# Editing a nanobody against SoFic

The target was the bacterial adenosine monophosphate-protein transferase SoFic.

Target sequence: MLNGIEQISKETIVLIAKIRELIFEYKNLLRDNYKFYSQDLLNNLFKHPYTKIEFIERDLGISRITAAKYLNELAKGGLLKKQKLGTGNYYINERLMNLLTMKE

Starting nanobody, numbered sequentially along the chain: QVQLQESGGGLVQPGGSLRLSCAASGTIVSETPLGWYRQAPGKERELVASILISGDTIYAESVEGRFTISRDNVKNTLYLQMNSLKPEDTAMYYCRDYRSKSWGQGTQVTVSS

Co-folded model of the target and the binder:
Amino acid sequence: MLNGIEQISKETIVLIAKIRELIFEYKNLLRDNYKFYSQDLLNNLFKHPYTKIEFIERDLGISRITAAKYLNELAKGGLLKKQKLGTGNYYINERLMNLLTMKE
Amino acid sequence: QVQLQESGGGLVQPGGSLRLSCAASGTIVSETPLGWYRQAPGKERELVASILISGDTIYAESVEGRFTISRDNVKNTLYLQMNSLKPEDTAMYYCRDYRSKSWGQGTQVTVSS
Repeated sequence: MLNGIEQISKETIVLIAKIRELIFEYKNLLRDNYKFYSQDLLNNLFKHPYTKIEFIERDLGISRITAAKYLNELAKGGLLKKQKLGTGNYYINERLMNLLTMKE
Repeated sequence: QVQLQESGGGLVQPGGSLRLSCAASGTIVSETPLGWYRQAPGKERELVASILISGDTIYAESVEGRFTISRDNVKNTLYLQMNSLKPEDTAMYYCRDYRSKSWGQGTQVTVSS
């Protein structure tokens, strides 16, 4: 009979399902509200619960000015939370962060 | 066929409050992502708030802390509680069903002294 391994596996399956639901809802919100939507952008926003202008610039192959525009528009719309940490600005996917940091 | 009907708009002084309602038919408010948008004269329609199927809420920075989106599953109605209203909040307010891509007809909110 599986025990601790089975319980951890079930919790991971539930977490993955919740993240998939969130990605789907974000995809719809992004496509509906932002002309700059791309699958690469969506994937980047869910790769980690935070991002920076440099990450978007590097990963999407776009200019720093364009990357900043995208992230600031998403923050303005509430899909990301802009937060200054030390010398730089981070853009937090709070709903993904909350899923990943919950202990249930 | 999904139908959305907004109500509750009106004229209010700065600092005042209004509650907008969006009565839905042809869809169930707890089973679709919903949102409130607004459009001021000469401006593009902008997202104000969304409520996800999970119940999680998303707010534009300009309204966070002042507006609250919610839904009532019994009345099948979406709400927007708007507090601490500013002249900048003056706009036509629309509800949106993201799944069906339906819009309501809108309700006017005017914040003026």

Every structure and outcome here came from a computed prediction of the interface, and none was measured.

## Tyr59 to Phe

The first design changed the binder's Tyr59 to Phe in CDR2, where the tyrosine only grazed the target's loop at Gly77 and Gly78. Predicted binding was essentially unchanged, so the starting design remained the running best. Phe59 brushed the same glycines, which suggested that the hydroxyl had contributed little.

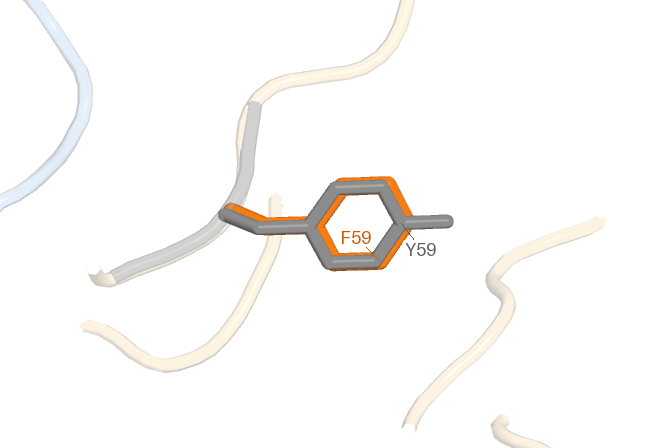
Tyr59 to Phe, with the old side chain in gray and the new one in orange; target residues, blue in these close-ups, are too distant to appear here. Only one of the repeated predictions is pictured each time, with dashes for its possible hydrogen bonds; some don't hold up in repeat predictions, and the text doesn't count them.

## Ser54 to Asn

The edit Ser54 to Asn altered a CDR2 residue that lay just within reach of the target's Glu25. The predicted effect was strongly negative, and the edit was dropped. The variant could not be placed reliably on the target, so no contacts were available to explain the loss. The larger amide may have disturbed the loop's shape.

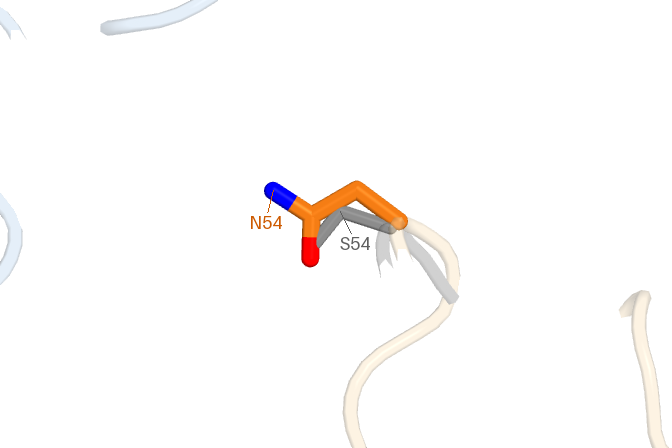
Ser54 to Asn, overlaid on the earlier design's pose, with no target residue near enough to draw.

## Ile53 to Ser

Next came Ile53 to Ser, at a CDR2 position that made a backbone hydrogen bond to the target's helical Glu25. This edit was expected to enhance affinity, and the design became the running best.

Ser53 kept the backbone bond and added a side-chain hydrogen bond to Glu25, while the binder's Ile58 gained packing against the target's Tyr26. A small hydroxyl donor probably suited the nearby carboxylate better than a branched hydrocarbon did.

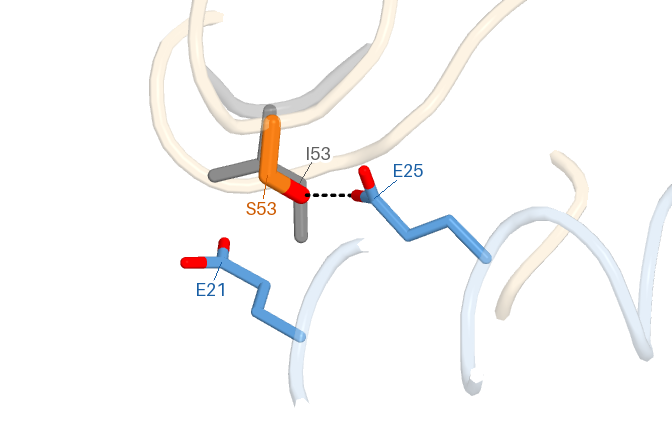
Ile53 to Ser, with the target's Glu21 and Glu25.

## Ser53 to His

Ser53 to His replaced the new serine, which held the target's Glu25 through both backbone and side-chain hydrogen bonds. The result was a poorer predicted binder, so serine stayed.

His53 retained the backbone bond, and its ring rested against the target's Glu21 and hydrogen-bonded to it. However, the side-chain bond to Glu25 disappeared, as did the contact between the binder's Ile58 and the target's Tyr26. Reaching Glu21 apparently did not repay those losses.

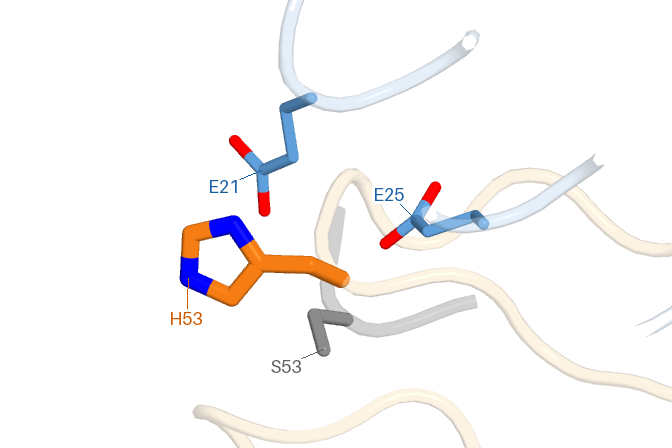
Ser53 to His, beside the target's Glu21 and Glu25.

## Arg96 to Met

In CDR3, Arg96 to Met changed a residue that formed a salt bridge with the target's Asp32. The edit was predicted to diminish binding sharply and was not kept.

Met96 hardly reached Asp32, which paired with the binder's Lys101 instead. Methionine is long and flexible but uncharged, and the substitute bridge from lysine seemed unable to replace the one from arginine.

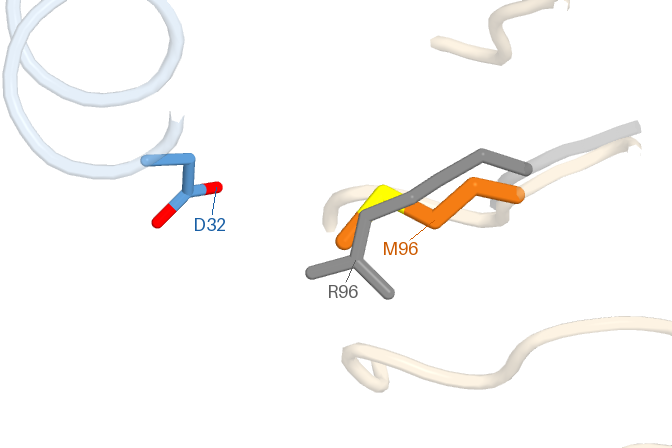
Arg96 to Met, with the target's Asp32.

## Ile58 to Glu

The binder's Ile58, in CDR2, nestled against the target's Tyr26, Gly78 and Arg95. Changing Ile58 to Glu was expected to reduce affinity greatly, and the running best stood.

No dependable binding pose emerged. One plausible reason was the cost of stripping water from a carboxylate at a site that had accommodated a hydrocarbon, even with a target arginine close by.

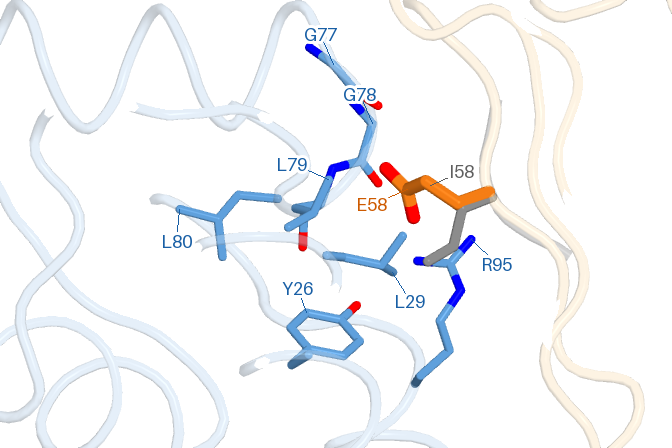
Ile58 to Glu, overlaid on the earlier design's pose, among target residues including Tyr26, Gly78 and Arg95.

## Ser50 to Met

Ser50 to Met lengthened a CDR2 side chain that made only glancing contact with the target's Leu29. This design was a far poorer predicted binder and was set aside. Its position on the target was uncertain, leaving no contacts to interpret. Methionine can pack well against leucine, but there may have been too little room for it here.

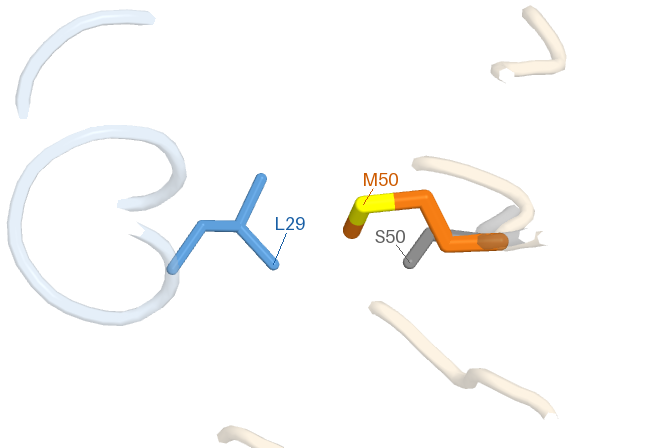
Ser50 to Met, near the target's Leu29.

## Arg96 to Tyr

Arg96 to Tyr put an aromatic residue in place of the CDR3 arginine paired with the target's Asp32. The predicted effect was negative, and arginine was retained.

Tyr96 lay against Asp32 and hydrogen-bonded to it, and the binder's Lys101 again formed a salt bridge with that aspartate. Keeping a direct polar contact may explain why tyrosine cost less than methionine, although a neutral hydroxyl apparently fell short of a charged partner.

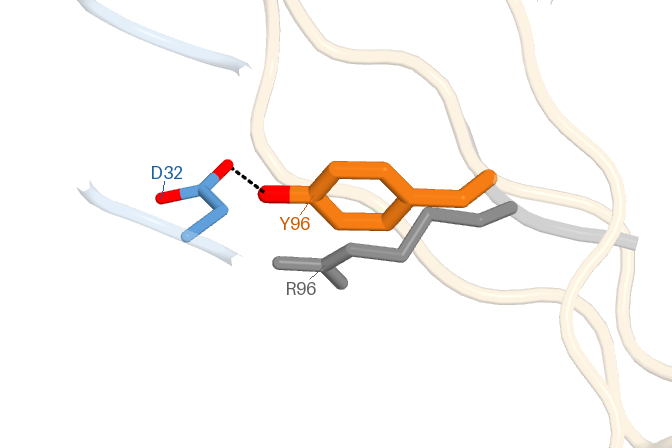
Arg96 to Tyr, with the target's Asp32.

## Pro33 to Ala

In CDR1, Pro33 to Ala replaced a proline that only skimmed the target's Glu25 in the running best. The edit was predicted to boost binding and joined Ser53 in a new running best.

Despite being smaller, Ala33 packed more closely against Glu25. Removing the proline ring may have freed the backbone to settle against the target's helix.

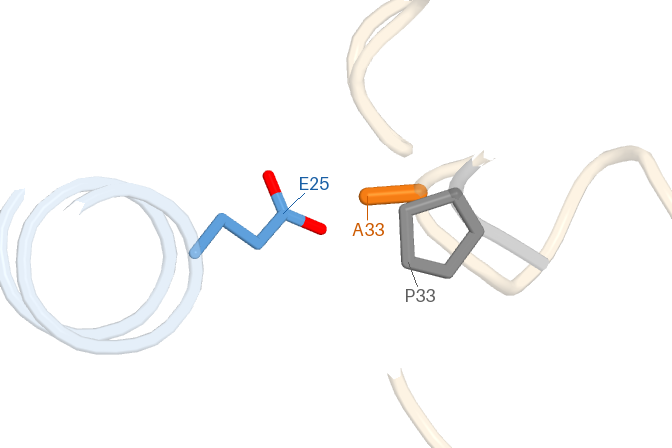
Pro33 to Ala, beside the target's Glu25.

## Arg96 to Gly

Arg96 to Gly removed the binder side chain that bridged to the target's Asp32. It was expected to reduce affinity substantially and was not carried forward.

Gly96 made no lasting contact with the target. Packing also lapsed between the binder's framework Tyr37 and the target's Asn33, and between the binder's Ile58 and the target's Tyr26. These wider losses suggested that the arginine helped seat other parts of the interface.

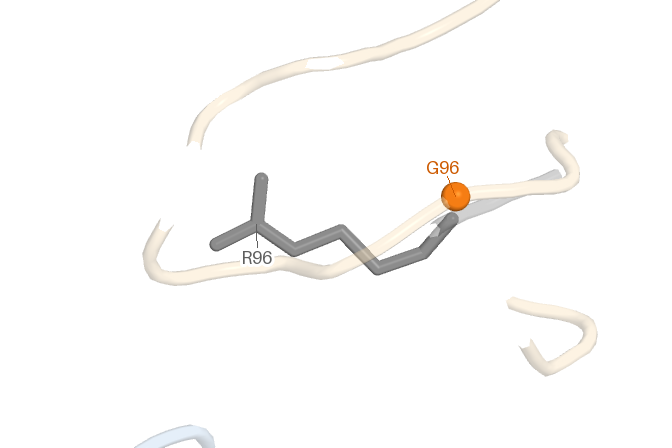
Arg96 to Gly, with the old binder overlaid on the new pose and no target residue near enough to draw.

## Ile58 to Gln

Ile58 to Gln placed a neutral amide where the binder's isoleucine met the target's Tyr26, Gly78 and Arg95. The design was a much poorer predicted binder, so isoleucine stayed.

Gln58 hydrogen-bonded to Tyr26 and still leaned on Arg95, but it no longer packed against Tyr26 or Gly78. Together with the glutamate result, this suggested that a snug nonpolar fit mattered more here than an added polar contact.

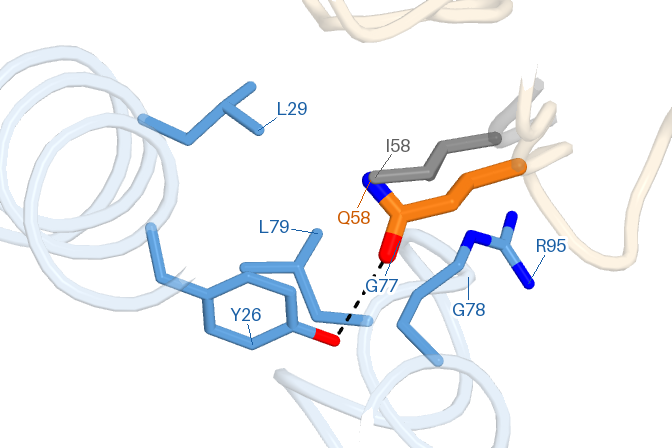
Ile58 to Gln, among target residues including Tyr26, Gly78 and Arg95.

## Asp56 to Gln

Asp56 to Gln changed a CDR2 residue that rested against the target's Arg95. The predicted effect was positive, and this design, which also carried Ala33 and Ser53, became the running best.

Gln56 kept that packing and formed hydrogen bonds to the target's Arg95 backbone and to its Asn98. Elsewhere, a hydrogen bond that the binder's Ser53 had made to the target's Glu21 in the previous running best was lost. Glutamine reaches farther than aspartate and can donate hydrogen bonds as well as accept them, which probably let it engage more of this helix.

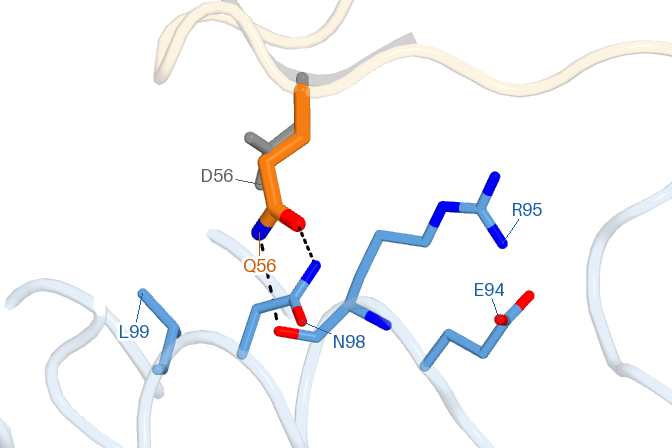
Asp56 to Gln, with the target's Glu94, Arg95, Asn98 and Leu99.

## Thr32 to Arg

Thr32 to Arg introduced a positive charge in CDR1, where threonine lightly brushed the target's Glu25. The predicted effect was about neutral, and the running best kept threonine. Arg32 found no consistent partner on the target, so merely being near an acidic residue seemed insufficient to create a salt bridge.

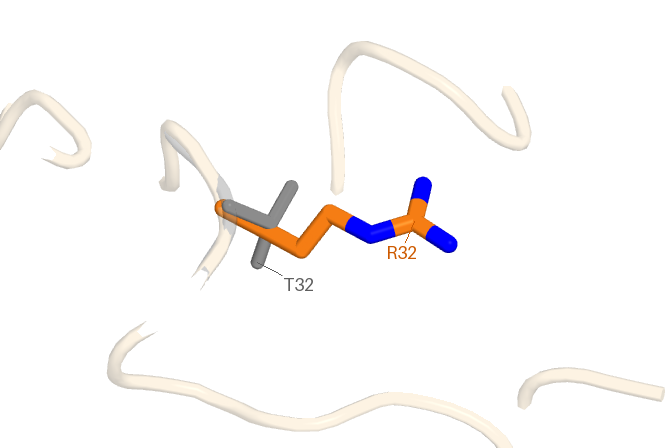
Thr32 to Arg, with no target residue near enough to draw.

## Arg96 to Thr

With Arg96 to Thr, a short polar residue replaced the binder's salt-bridge partner for the target's Asp32. The edit was predicted to diminish binding severely and was discarded.

Thr96 had no stable contact with the target, and the nanobody adopted a different pose. Threonine presumably lacked both the reach and the charge to hold Asp32, again pointing to arginine as an anchor.

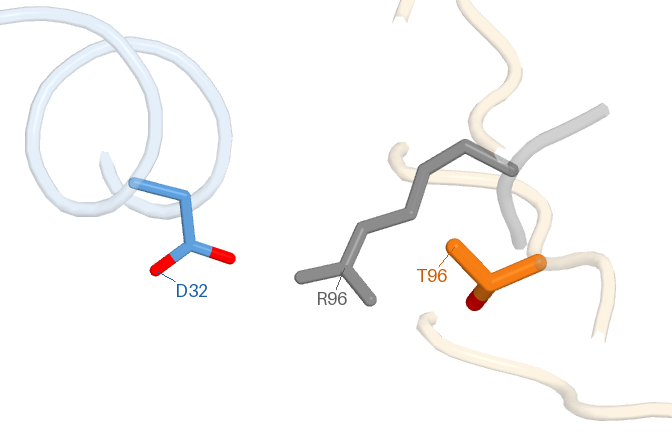
Arg96 to Thr, with the target's Asp32.

## Tyr98 to Arg

Tyr98 to Arg exchanged a CDR3 ring that lay against the target's Leu29 and Asp32 for a flexible, positively charged chain. The predicted effect was strongly negative, and tyrosine stayed.

Arg98 still packed against Leu29, but it lost the contact with Asp32 and formed no salt bridge. The binder also lost Ala33's packing against the target's Glu25, Tyr37's hydrogen bond to the target's Asp32, and Leu47's packing against the target's Asn33. The flat ring probably supported the fit along this whole stretch of helix.

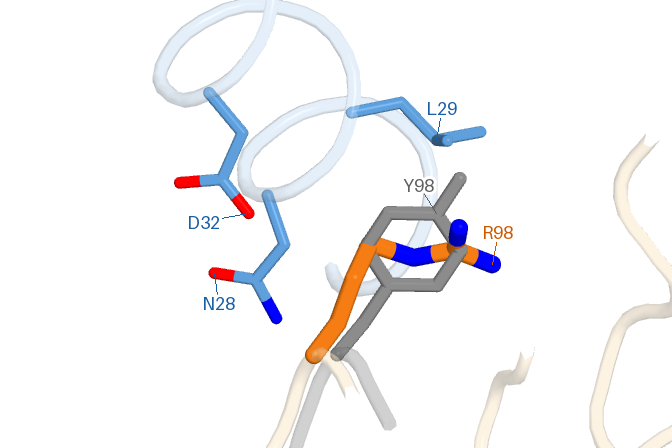
Tyr98 to Arg, with the target's Asn28, Leu29 and Asp32.

## Ile58 to Trp

Ile58 to Trp enlarged the nonpolar binder residue in contact with the target's Tyr26, Gly78 and Arg95. It was expected to reduce affinity by a wide margin, leaving the running best unchanged.

The prediction did not settle on a trustworthy pose. The indole was probably too bulky, and the three replacements at this position together implied that size and shape mattered as well as hydrophobicity.

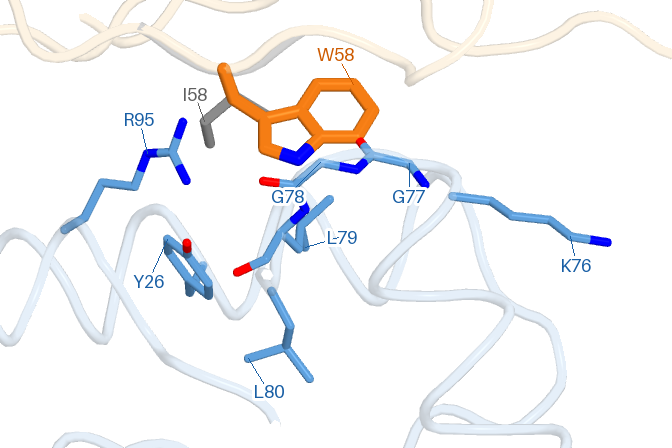
Ile58 to Trp, overlaid on the earlier design's pose, among target residues including Tyr26, Gly78 and Arg95.

## Tyr59 to Leu

Tyr59 to Leu removed the binder's aromatic ring from the fringe of the target's Gly77 and Gly78. Expected affinity stayed about the same, and the edit was not adopted. Leu59 made the same faint contacts as tyrosine and phenylalanine, so the ring itself seemed dispensable for binding.

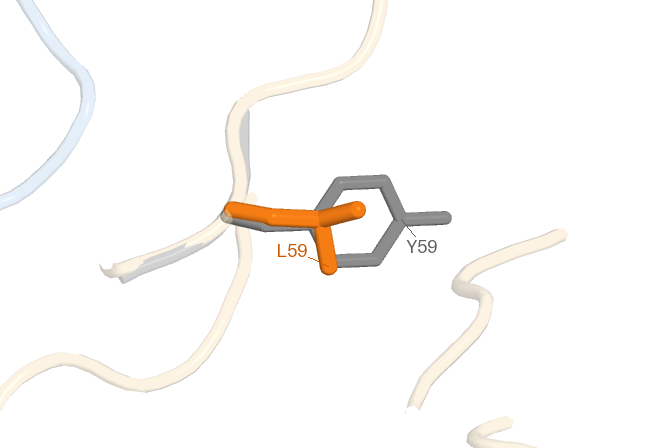
Tyr59 to Leu, with no target residue near enough to draw.

## Leu52 to Arg

Leu52 to Arg put a positive charge at a CDR2 position that packed against the target's Glu25. This was a far poorer predicted binder, and leucine was retained.

Without a reliable pose, the cause remained unclear. Although the charge complemented Glu25, the longer side chain may have crowded the interface or approached the target's positively charged Lys18 and Arg95.

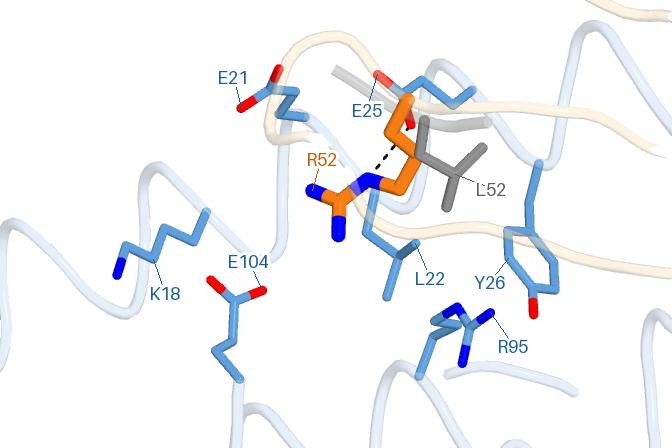
Leu52 to Arg, among target residues including Lys18, Glu21, Glu25 and Arg95.

## Pro33 to Ala, Ile53 to Ser and Asp56 to Gln together

The best design overall carried these three edits. It was a far better predicted binder than the starting nanobody, and its interface was modelled with confidence.

Final sequence: QVQLQESGGGLVQPGGSLRLSCAASGTIVSETALGWYRQAPGKERELVASILSSGQTIYAESVEGRFTISRDNVKNTLYLQMNSLKPEDTAMYYCRDYRSKSWGQGTQVTVSS

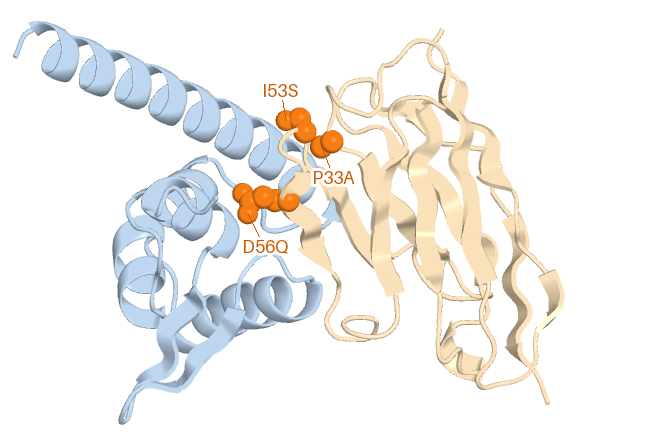
The whole final complex, with the target in pale blue, the binder in pale orange and the side chains that differ from the start as orange spheres.

## What this target wants from a binder

The predictions favored a long, positively charged arginine at binder position 96 to pair with the target's Asp32, and a compact nonpolar isoleucine at 58 against the target's Tyr26, Gly78 and Arg95. Every replacement tried at either position reduced predicted affinity. On the evidence of one edit each, they also favored the binder's aromatic Tyr98 over the target's Leu29 and Asp32, and its Leu52 against the target's Glu25. The binder's Tyr37, Leu47, Thr57 and Glu61 completed the modelled interface but were never varied.

The predicted gains came from modest changes around those anchors: a small alanine at 33 and a hydrogen-bonding serine at 53, both facing the target's Glu25, and a glutamine at 56 reaching the target's Arg95 and Asn98. Binder positions 32 and 59 were largely indifferent to the edits tried.

The predictions argued against enlarging the binder's Ser50 to Met or Ser54 to Asn, placing histidine at 53, or putting polar or bulky residues at 58. They also disfavored trading the packing at 52 or 98 for arginine, even with an acidic target residue next door.